# Substitutions in a nanobody directed at a Suppressor of fused domain protein

The starting design was a 125-residue nanobody modelled against a Suppressor of fused domain protein from Micrococcaceae.

Target sequence, possibly a single domain: MAHLVEHLEQYLGTIAVGWSKDADGHPQHAQVIRLVDGPIEGVTSYSTLGLSRYPLAVPGKASVRMELLIMVRSGHFERFVPSILQQLVDGVIHQGRAPLRGEVIGPWGPLDPDTGLEAFYFGIPVYQPKAFATCEDPEGPIVISWLMPLYPAEAGFVSTHGWPALEDLLAEHDPDLTDWRRPSLPVHTI

Starting nanobody: DVQLVESGGGLVQPGGSLRLSCAASGFTRIIFNSGWFRQAPGKEREFIGAINGFGGIAYYAISERGRFTISRDNSKNTLYLQMNSLRPEDTAVYYCAALVNIWGPSPSPEDYDYWGQGTLVTVSS

Numbering runs sequentially along each chain and follows no antibody scheme. In CDR1, Ile30 and Phe32 lay against the target helix bearing Gln87 and Asp90. In CDR2, Phe54 bridged that helix and the target's Trp108 loop, along which binder Asn52, Ile57 and Tyr59 were arranged. In CDR3, Trp103 reached a patch around target Pro99 and Ile105. All structures and outcomes here were computed, and none was measured.

## 1. p.Gly55Asn

The CDR2 substitution p.Gly55Asn was evaluated for its effect on binding, and the prediction was favorable. Glycine had only grazed target Phe80 and Ser83. Asparagine rested against Phe80 and hydrogen-bonded to the backbone of target Pro110 and Leu111, plausibly anchoring CDR2 to both helix and loop. This mutant became the baseline, the best design so far.

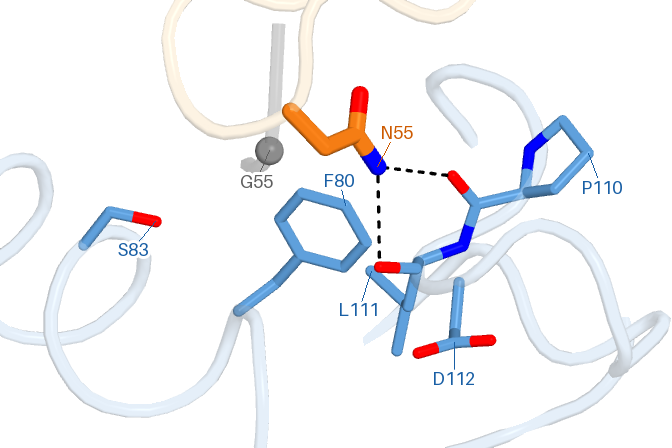
Binder p.Gly55Asn beside target Phe80, Pro110 and Leu111, with the old residue gray, the new one orange and target residues blue. Throughout, dashed lines are the polar contacts of just the one model drawn; the text goes by what most predictions agree on, which may be fewer bonds.

## 2. p.Trp103Gly

When p.Trp103Gly was introduced into CDR3, predicted binding declined. Tryptophan had covered target Arg97, Pro99, Glu103, Ile105 and Phe122, whereas glycine scarcely reached Ile105. The loss of buried surface probably explained the decline, and tryptophan was retained.

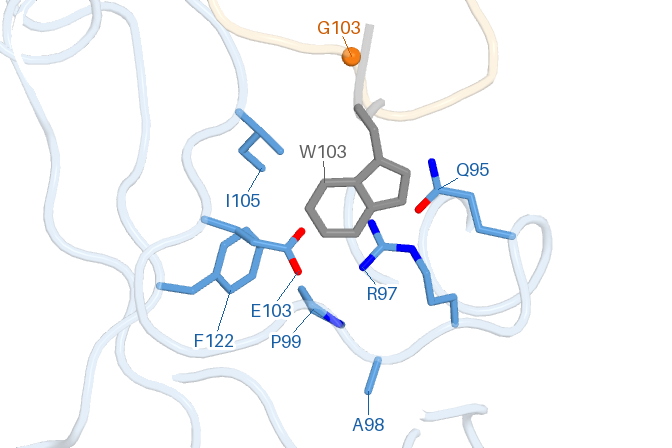
Binder p.Trp103Gly beside target Arg97, Pro99, Ile105 and Phe122.

## 3. p.Arg29Tyr

Carrying p.Arg29Tyr in CDR1, the binder was essentially unchanged in predicted binding. Salt bridges to target Asp22 and Asp90 gave way to contact with target His94, suggesting that the charge pairs were replaceable. The baseline stood.

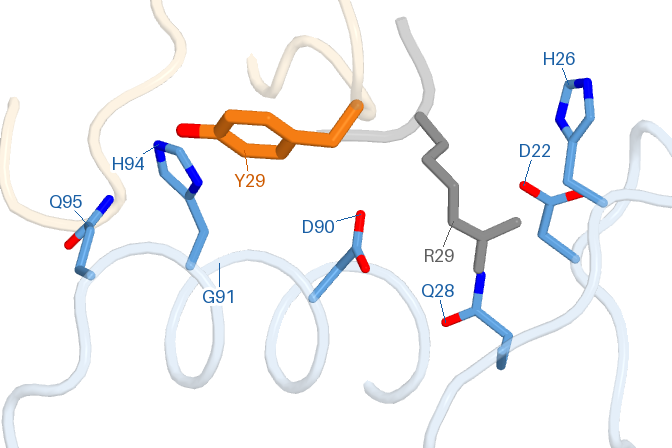
Binder p.Arg29Tyr beside target Asp22, Asp90 and His94.

## 4. p.Ile102Leu

The CDR3 substitution p.Ile102Leu was assessed, and its computed effect was neutral. Leucine settled against target Val92 and Ile105, which isoleucine had only brushed. This closer hydrophobic contact brought no evident benefit, and the substitution was not kept.

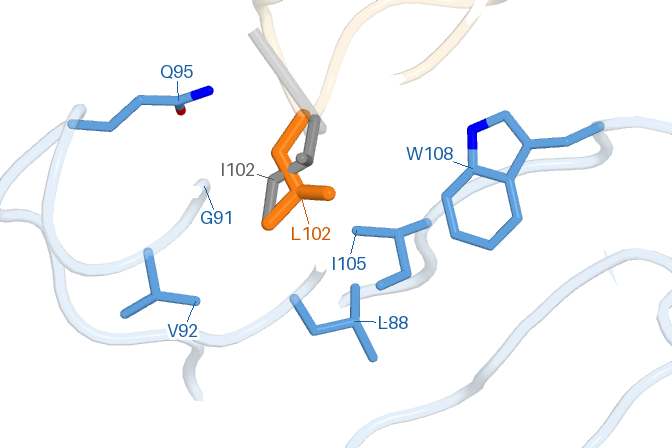
Binder p.Ile102Leu beside target Val92, Ile105 and Trp108.

## 5. p.Tyr59Gly

When p.Tyr59Gly entered CDR2, predicted binding fell sharply. The ring had lain against target Trp108 and Gly109, while glycine made no lasting contact. Binder Ser106 also lost its hydrogen bond to the target Pro107 backbone. Tyrosine, which apparently supported the wider hold on this loop, stayed.

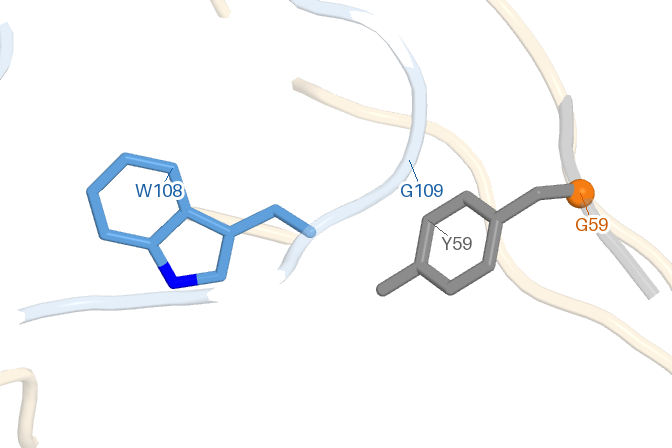
Binder p.Tyr59Gly beside target Trp108 and Gly109.

## 6. p.Asn33Val

With p.Asn33Val in CDR1, the binder improved in predicted binding. Valine fitted against target Trp108, which asparagine had hardly met, and a compact nonpolar group probably suited the indole better. The substitution was carried forward, although binder Arg29 lost its salt bridge to target Asp22.

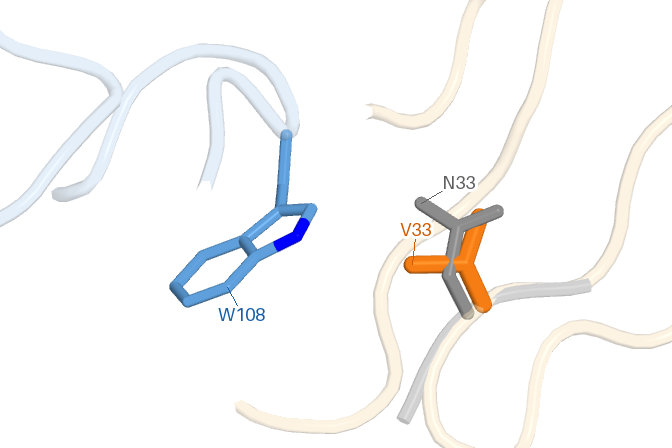
Binder p.Asn33Val beside target Trp108.

## 7. p.Asn52Met and p.Ser106Glu

The pair p.Asn52Met (CDR2) and p.Ser106Glu (CDR3) was evaluated, and the prediction was strongly unfavorable. Methionine contacted target Trp108 and Gly109 but lacked asparagine's hydrogen bond to the Trp108 backbone. Glutamate gave up serine's bonds to the target Pro107 backbone. Either loss could have contributed, and neither substitution was kept.

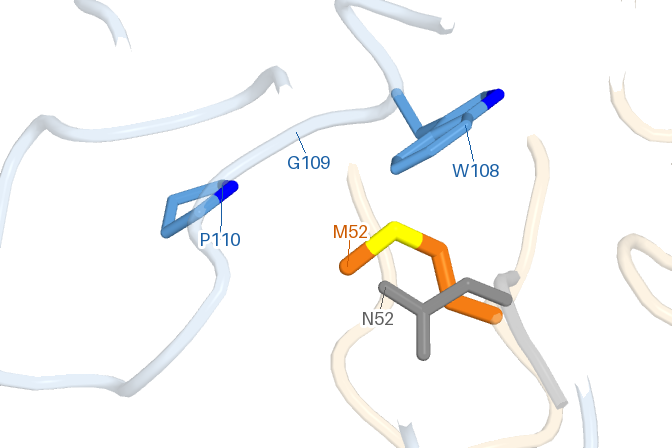
Binder p.Asn52Met beside target Trp108, Gly109 and Pro110.

## 8. p.Ser106Asp

When p.Ser106Asp was introduced alone, modelled binding declined. Serine had hydrogen-bonded to the backbone of target Pro107 and leaned on Trp108, but aspartate merely skimmed the target loop. Like glutamate, it normally lacks a side-chain hydrogen-bond donor, which may explain the poor fit. Serine remained.

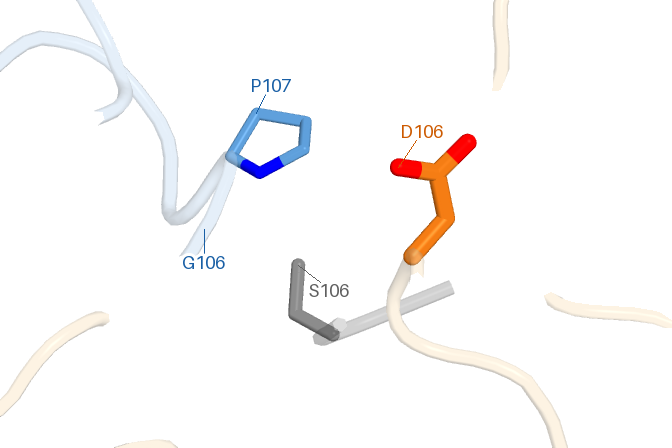
Binder p.Ser106Asp beside target Gly106 and Pro107, with the old binder superimposed on the new pose.

## 9. p.Ile30Trp and p.Ile102Leu

Carrying p.Ile30Trp and p.Ile102Leu, the binder was impaired in predicted binding. In CDR1, tryptophan kept contact with target His94 and added Asp90, while binder residue 102 shifted from target Leu88 and Gly91 to Val92, Ile105 and Trp108. Leucine's earlier neutrality cast suspicion on the bulky tryptophan, although the baseline had since changed. Both were set aside.

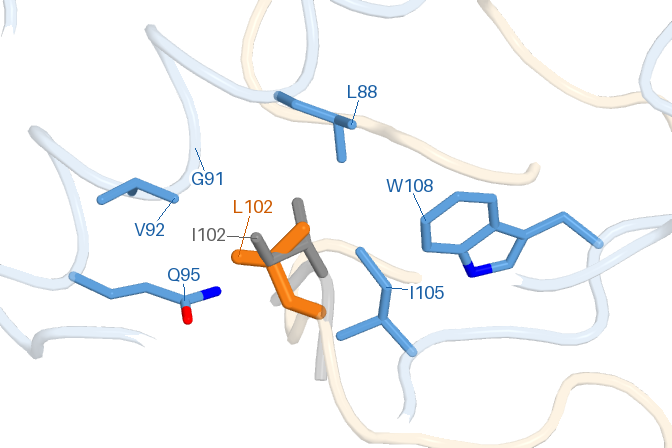
Binder p.Ile102Leu beside target Leu88, Gly91, Val92, Ile105 and Trp108.

## 10. p.Asn55Gly

The reversion p.Asn55Gly was assessed, and the prediction was unfavorable. It removed the close contact with target Phe80 and this residue's hydrogen bonds to the target backbone at Pro110 and Leu111. This supported an anchoring role for asparagine, which was retained.

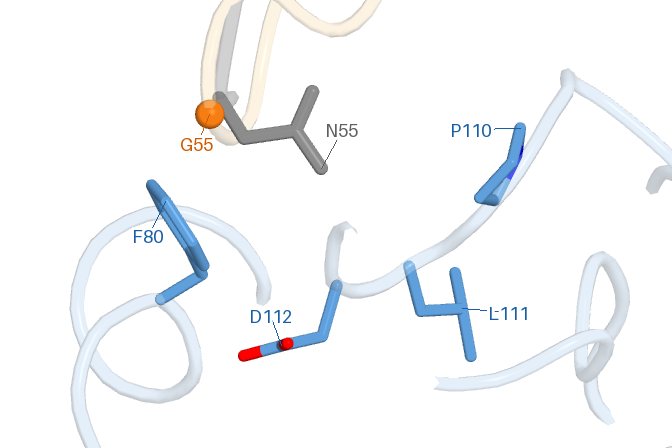
Binder p.Asn55Gly beside target Phe80, Pro110 and Leu111.

## 11. p.Phe54Thr and p.Ile102Val

When p.Phe54Thr and p.Ile102Val were introduced together, predicted binding dropped steeply. Threonine still met the target helix but no longer reached target Trp108 and Leu111. Valine kept target Leu88 and exchanged Gly91 for Trp108. Loss of the aromatic bridge was a plausible cause, though it was not tested alone. The baseline stood.

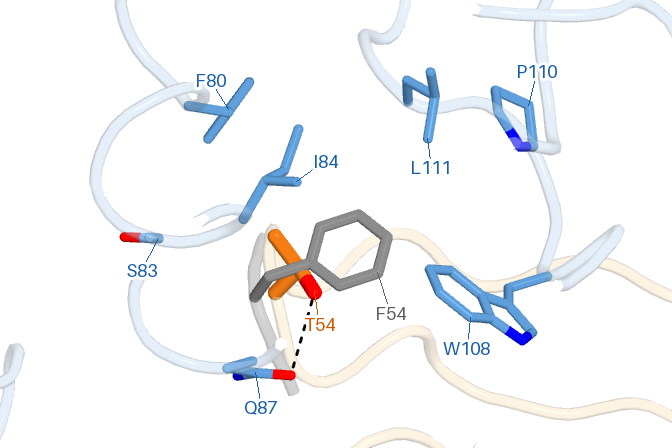
Binder p.Phe54Thr beside target Ile84, Gln87, Trp108 and Leu111.

## 12. p.Trp103Lys

With p.Trp103Lys, the binder was severely impaired in predicted binding. Lysine only grazed target Ile105 and Trp108, leaving the rest of tryptophan's patch. As with glycine, the missing broad ring seemed responsible, perhaps compounded by a positive charge near target Arg97. The mutant was dropped.

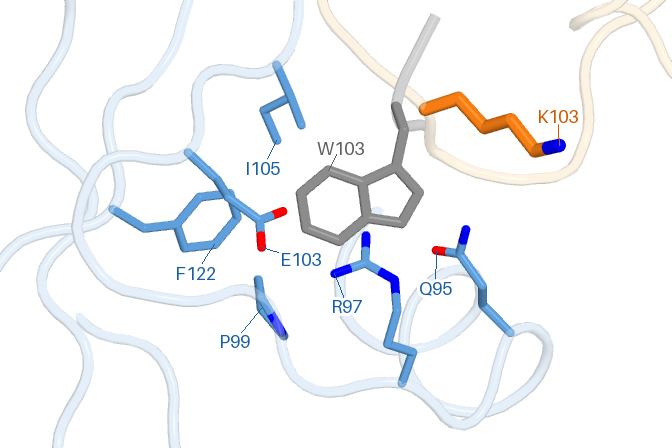
Binder p.Trp103Lys beside target Arg97, Pro99, Ile105 and Phe122.

## 13. p.Asn52Trp

The substitution p.Asn52Trp was evaluated, and its computed effect was strongly unfavorable. Tryptophan kept a hydrogen bond to the target Trp108 backbone, added another at Gly109 and reached target Leu111. These contacts did not explain the result, although crowding was conceivable. Asparagine stayed.

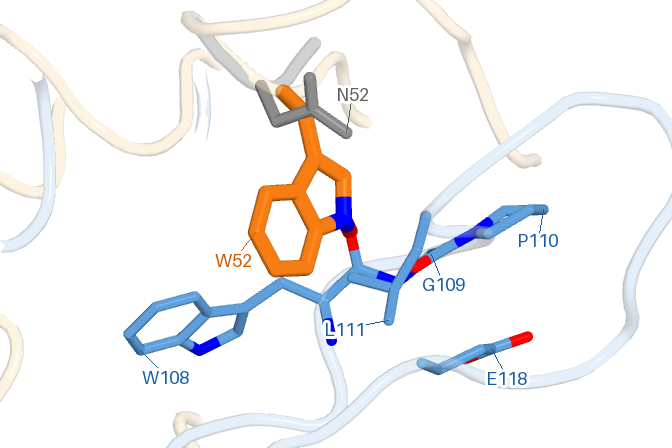
Binder p.Asn52Trp beside target Trp108, Gly109 and Leu111.

## 14. p.Pro107Tyr

When p.Pro107Tyr was introduced into CDR3, predicted binding improved. The binder's proline had scarcely met the target's own Pro107. Tyrosine lay against that residue and hydrogen-bonded to target Glu118, probably profiting from both its ring and its hydroxyl. This mutant became the baseline.

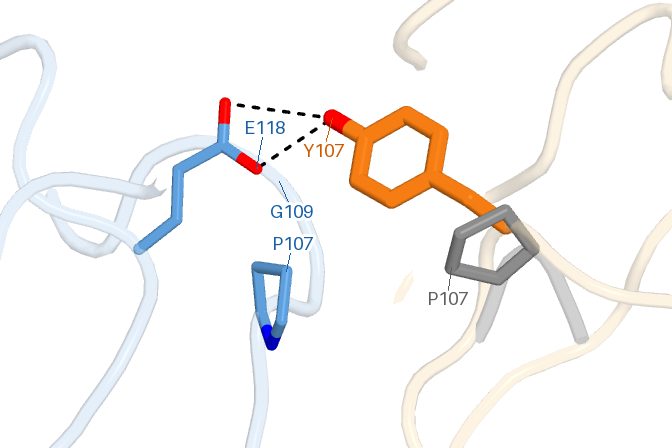
Binder p.Pro107Tyr beside target Pro107, Gly109 and Glu118.

## 15. p.Gly53Asn

Carrying p.Gly53Asn in CDR2, the binder was about level with the baseline in predicted binding. Asparagine preserved glycine's backbone hydrogen bond to target Gln87 and added a side-chain bond, perhaps offset by the cost of shedding water. It was not adopted.

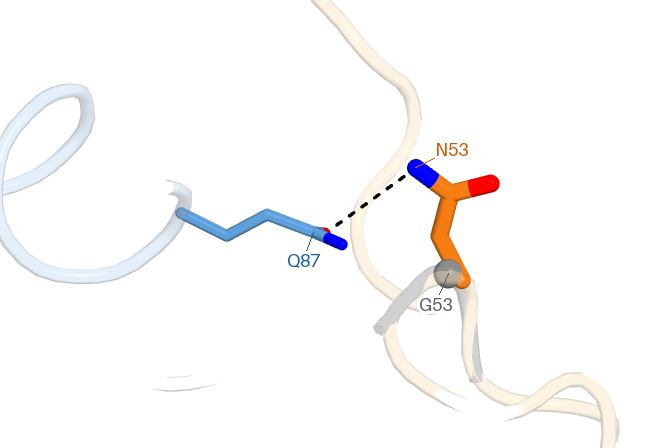
Binder p.Gly53Asn beside target Gln87.

## 16. p.Phe32Leu and p.Pro105Asn

The pair p.Phe32Leu (CDR1) and p.Pro105Asn (CDR3) was assessed, and the prediction was favorable. Leucine retained target Gln87 and Trp108 but lost Leu88, while asparagine sat closer to target Pro107 than proline had. Reduced bulk or a freer CDR3 backbone might have helped, but the contributions could not be separated. Both were carried forward.

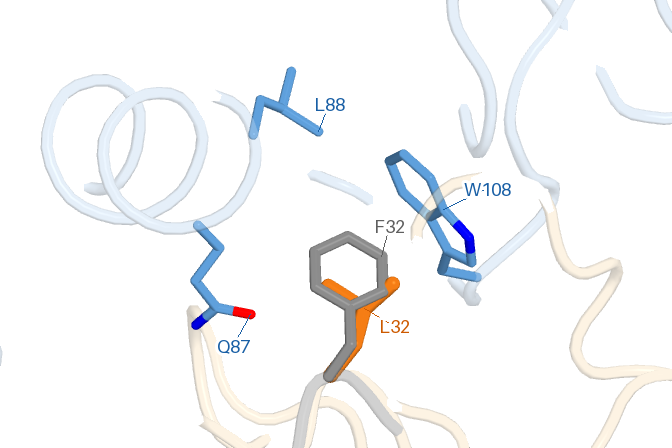
Binder p.Phe32Leu beside target Gln87, Leu88 and Trp108.

## 17. p.Arg29Gly and p.Ile30Thr

When p.Arg29Gly and p.Ile30Thr entered CDR1, predicted binding held roughly steady. Glycine forfeited arginine's salt bridge to target Asp90 and hydrogen bond to His94, while threonine maintained contact with target Gln87. Arginine again appeared dispensable, but the baseline was unchanged.

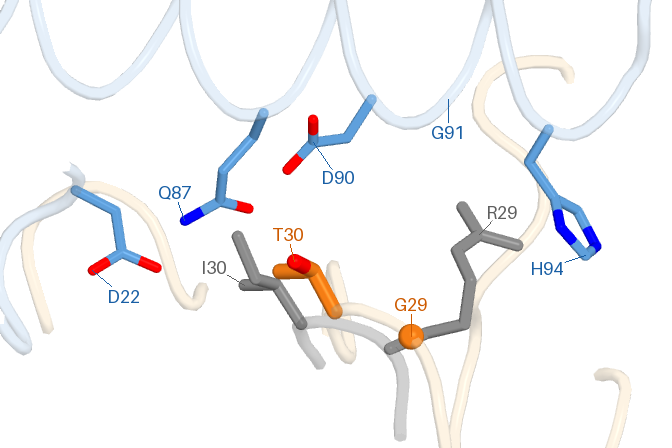
Binder p.Arg29Gly and p.Ile30Thr beside target Gln87, Asp90 and His94.

## 18. p.Val33Lys

With p.Val33Lys, the binder was greatly impaired in predicted binding. Lysine still touched target Trp108, but binder Leu32 lost its contact with that residue. A long, charged side chain probably suited this nonpolar site poorly, consistent with valine's advantage over polar asparagine. Valine was kept.

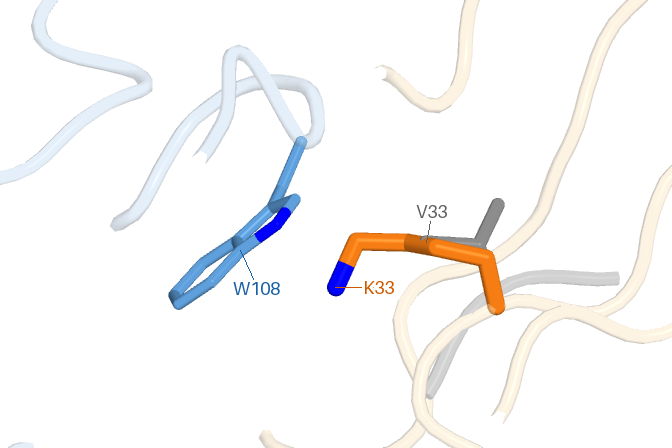
Binder p.Val33Lys beside target Trp108.

## The best design and the target's preferences

Mutant 16 ranked highest, with predicted binding far better than that of the starting design and a confidently modelled interface. It carried p.Phe32Leu, p.Asn33Val, p.Gly55Asn, p.Pro105Asn and p.Pro107Tyr.

Final nanobody: DVQLVESGGGLVQPGGSLRLSCAASGFTRIILVSGWFRQAPGKEREFIGAINGFNGIAYYAISERGRFTISRDNSKNTLYLQMNSLRPEDTAVYYCAALVNIWGNSYSPEDYDYWGQGTLVTVSS

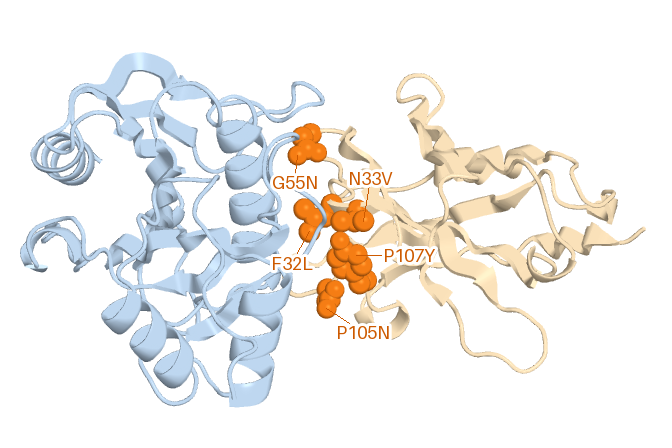
The final complex, with the target pale blue, the binder pale orange and side chains that differ from the start as orange spheres.

The predictions favored a binder that surrounded the target's Trp108 loop with nonpolar surface and hydrogen-bonded to its backbone. On the binder, Tyr59, a compact hydrophobic Val33 and probably Phe54 supplied the surface, while small, uncharged polar residues (Asn52, Asn55 and Ser106) supplied the bonds. Aromatic side chains extended the interface, with binder Trp103 covering the patch around target Pro99 and Ile105, and binder Tyr107 reaching target Glu118. Binder Leu32 and Asn105 were favored as a pair, and positions 29, 53 and 102 tolerated some variation.

The predictions argued against removing the binder's rings at 59, 103 and probably 54, placing lysine at 33 or 103, putting an acid at 106, or adding bulk at 52 and possibly 30. Additional contacts alone did not reliably improve predicted binding.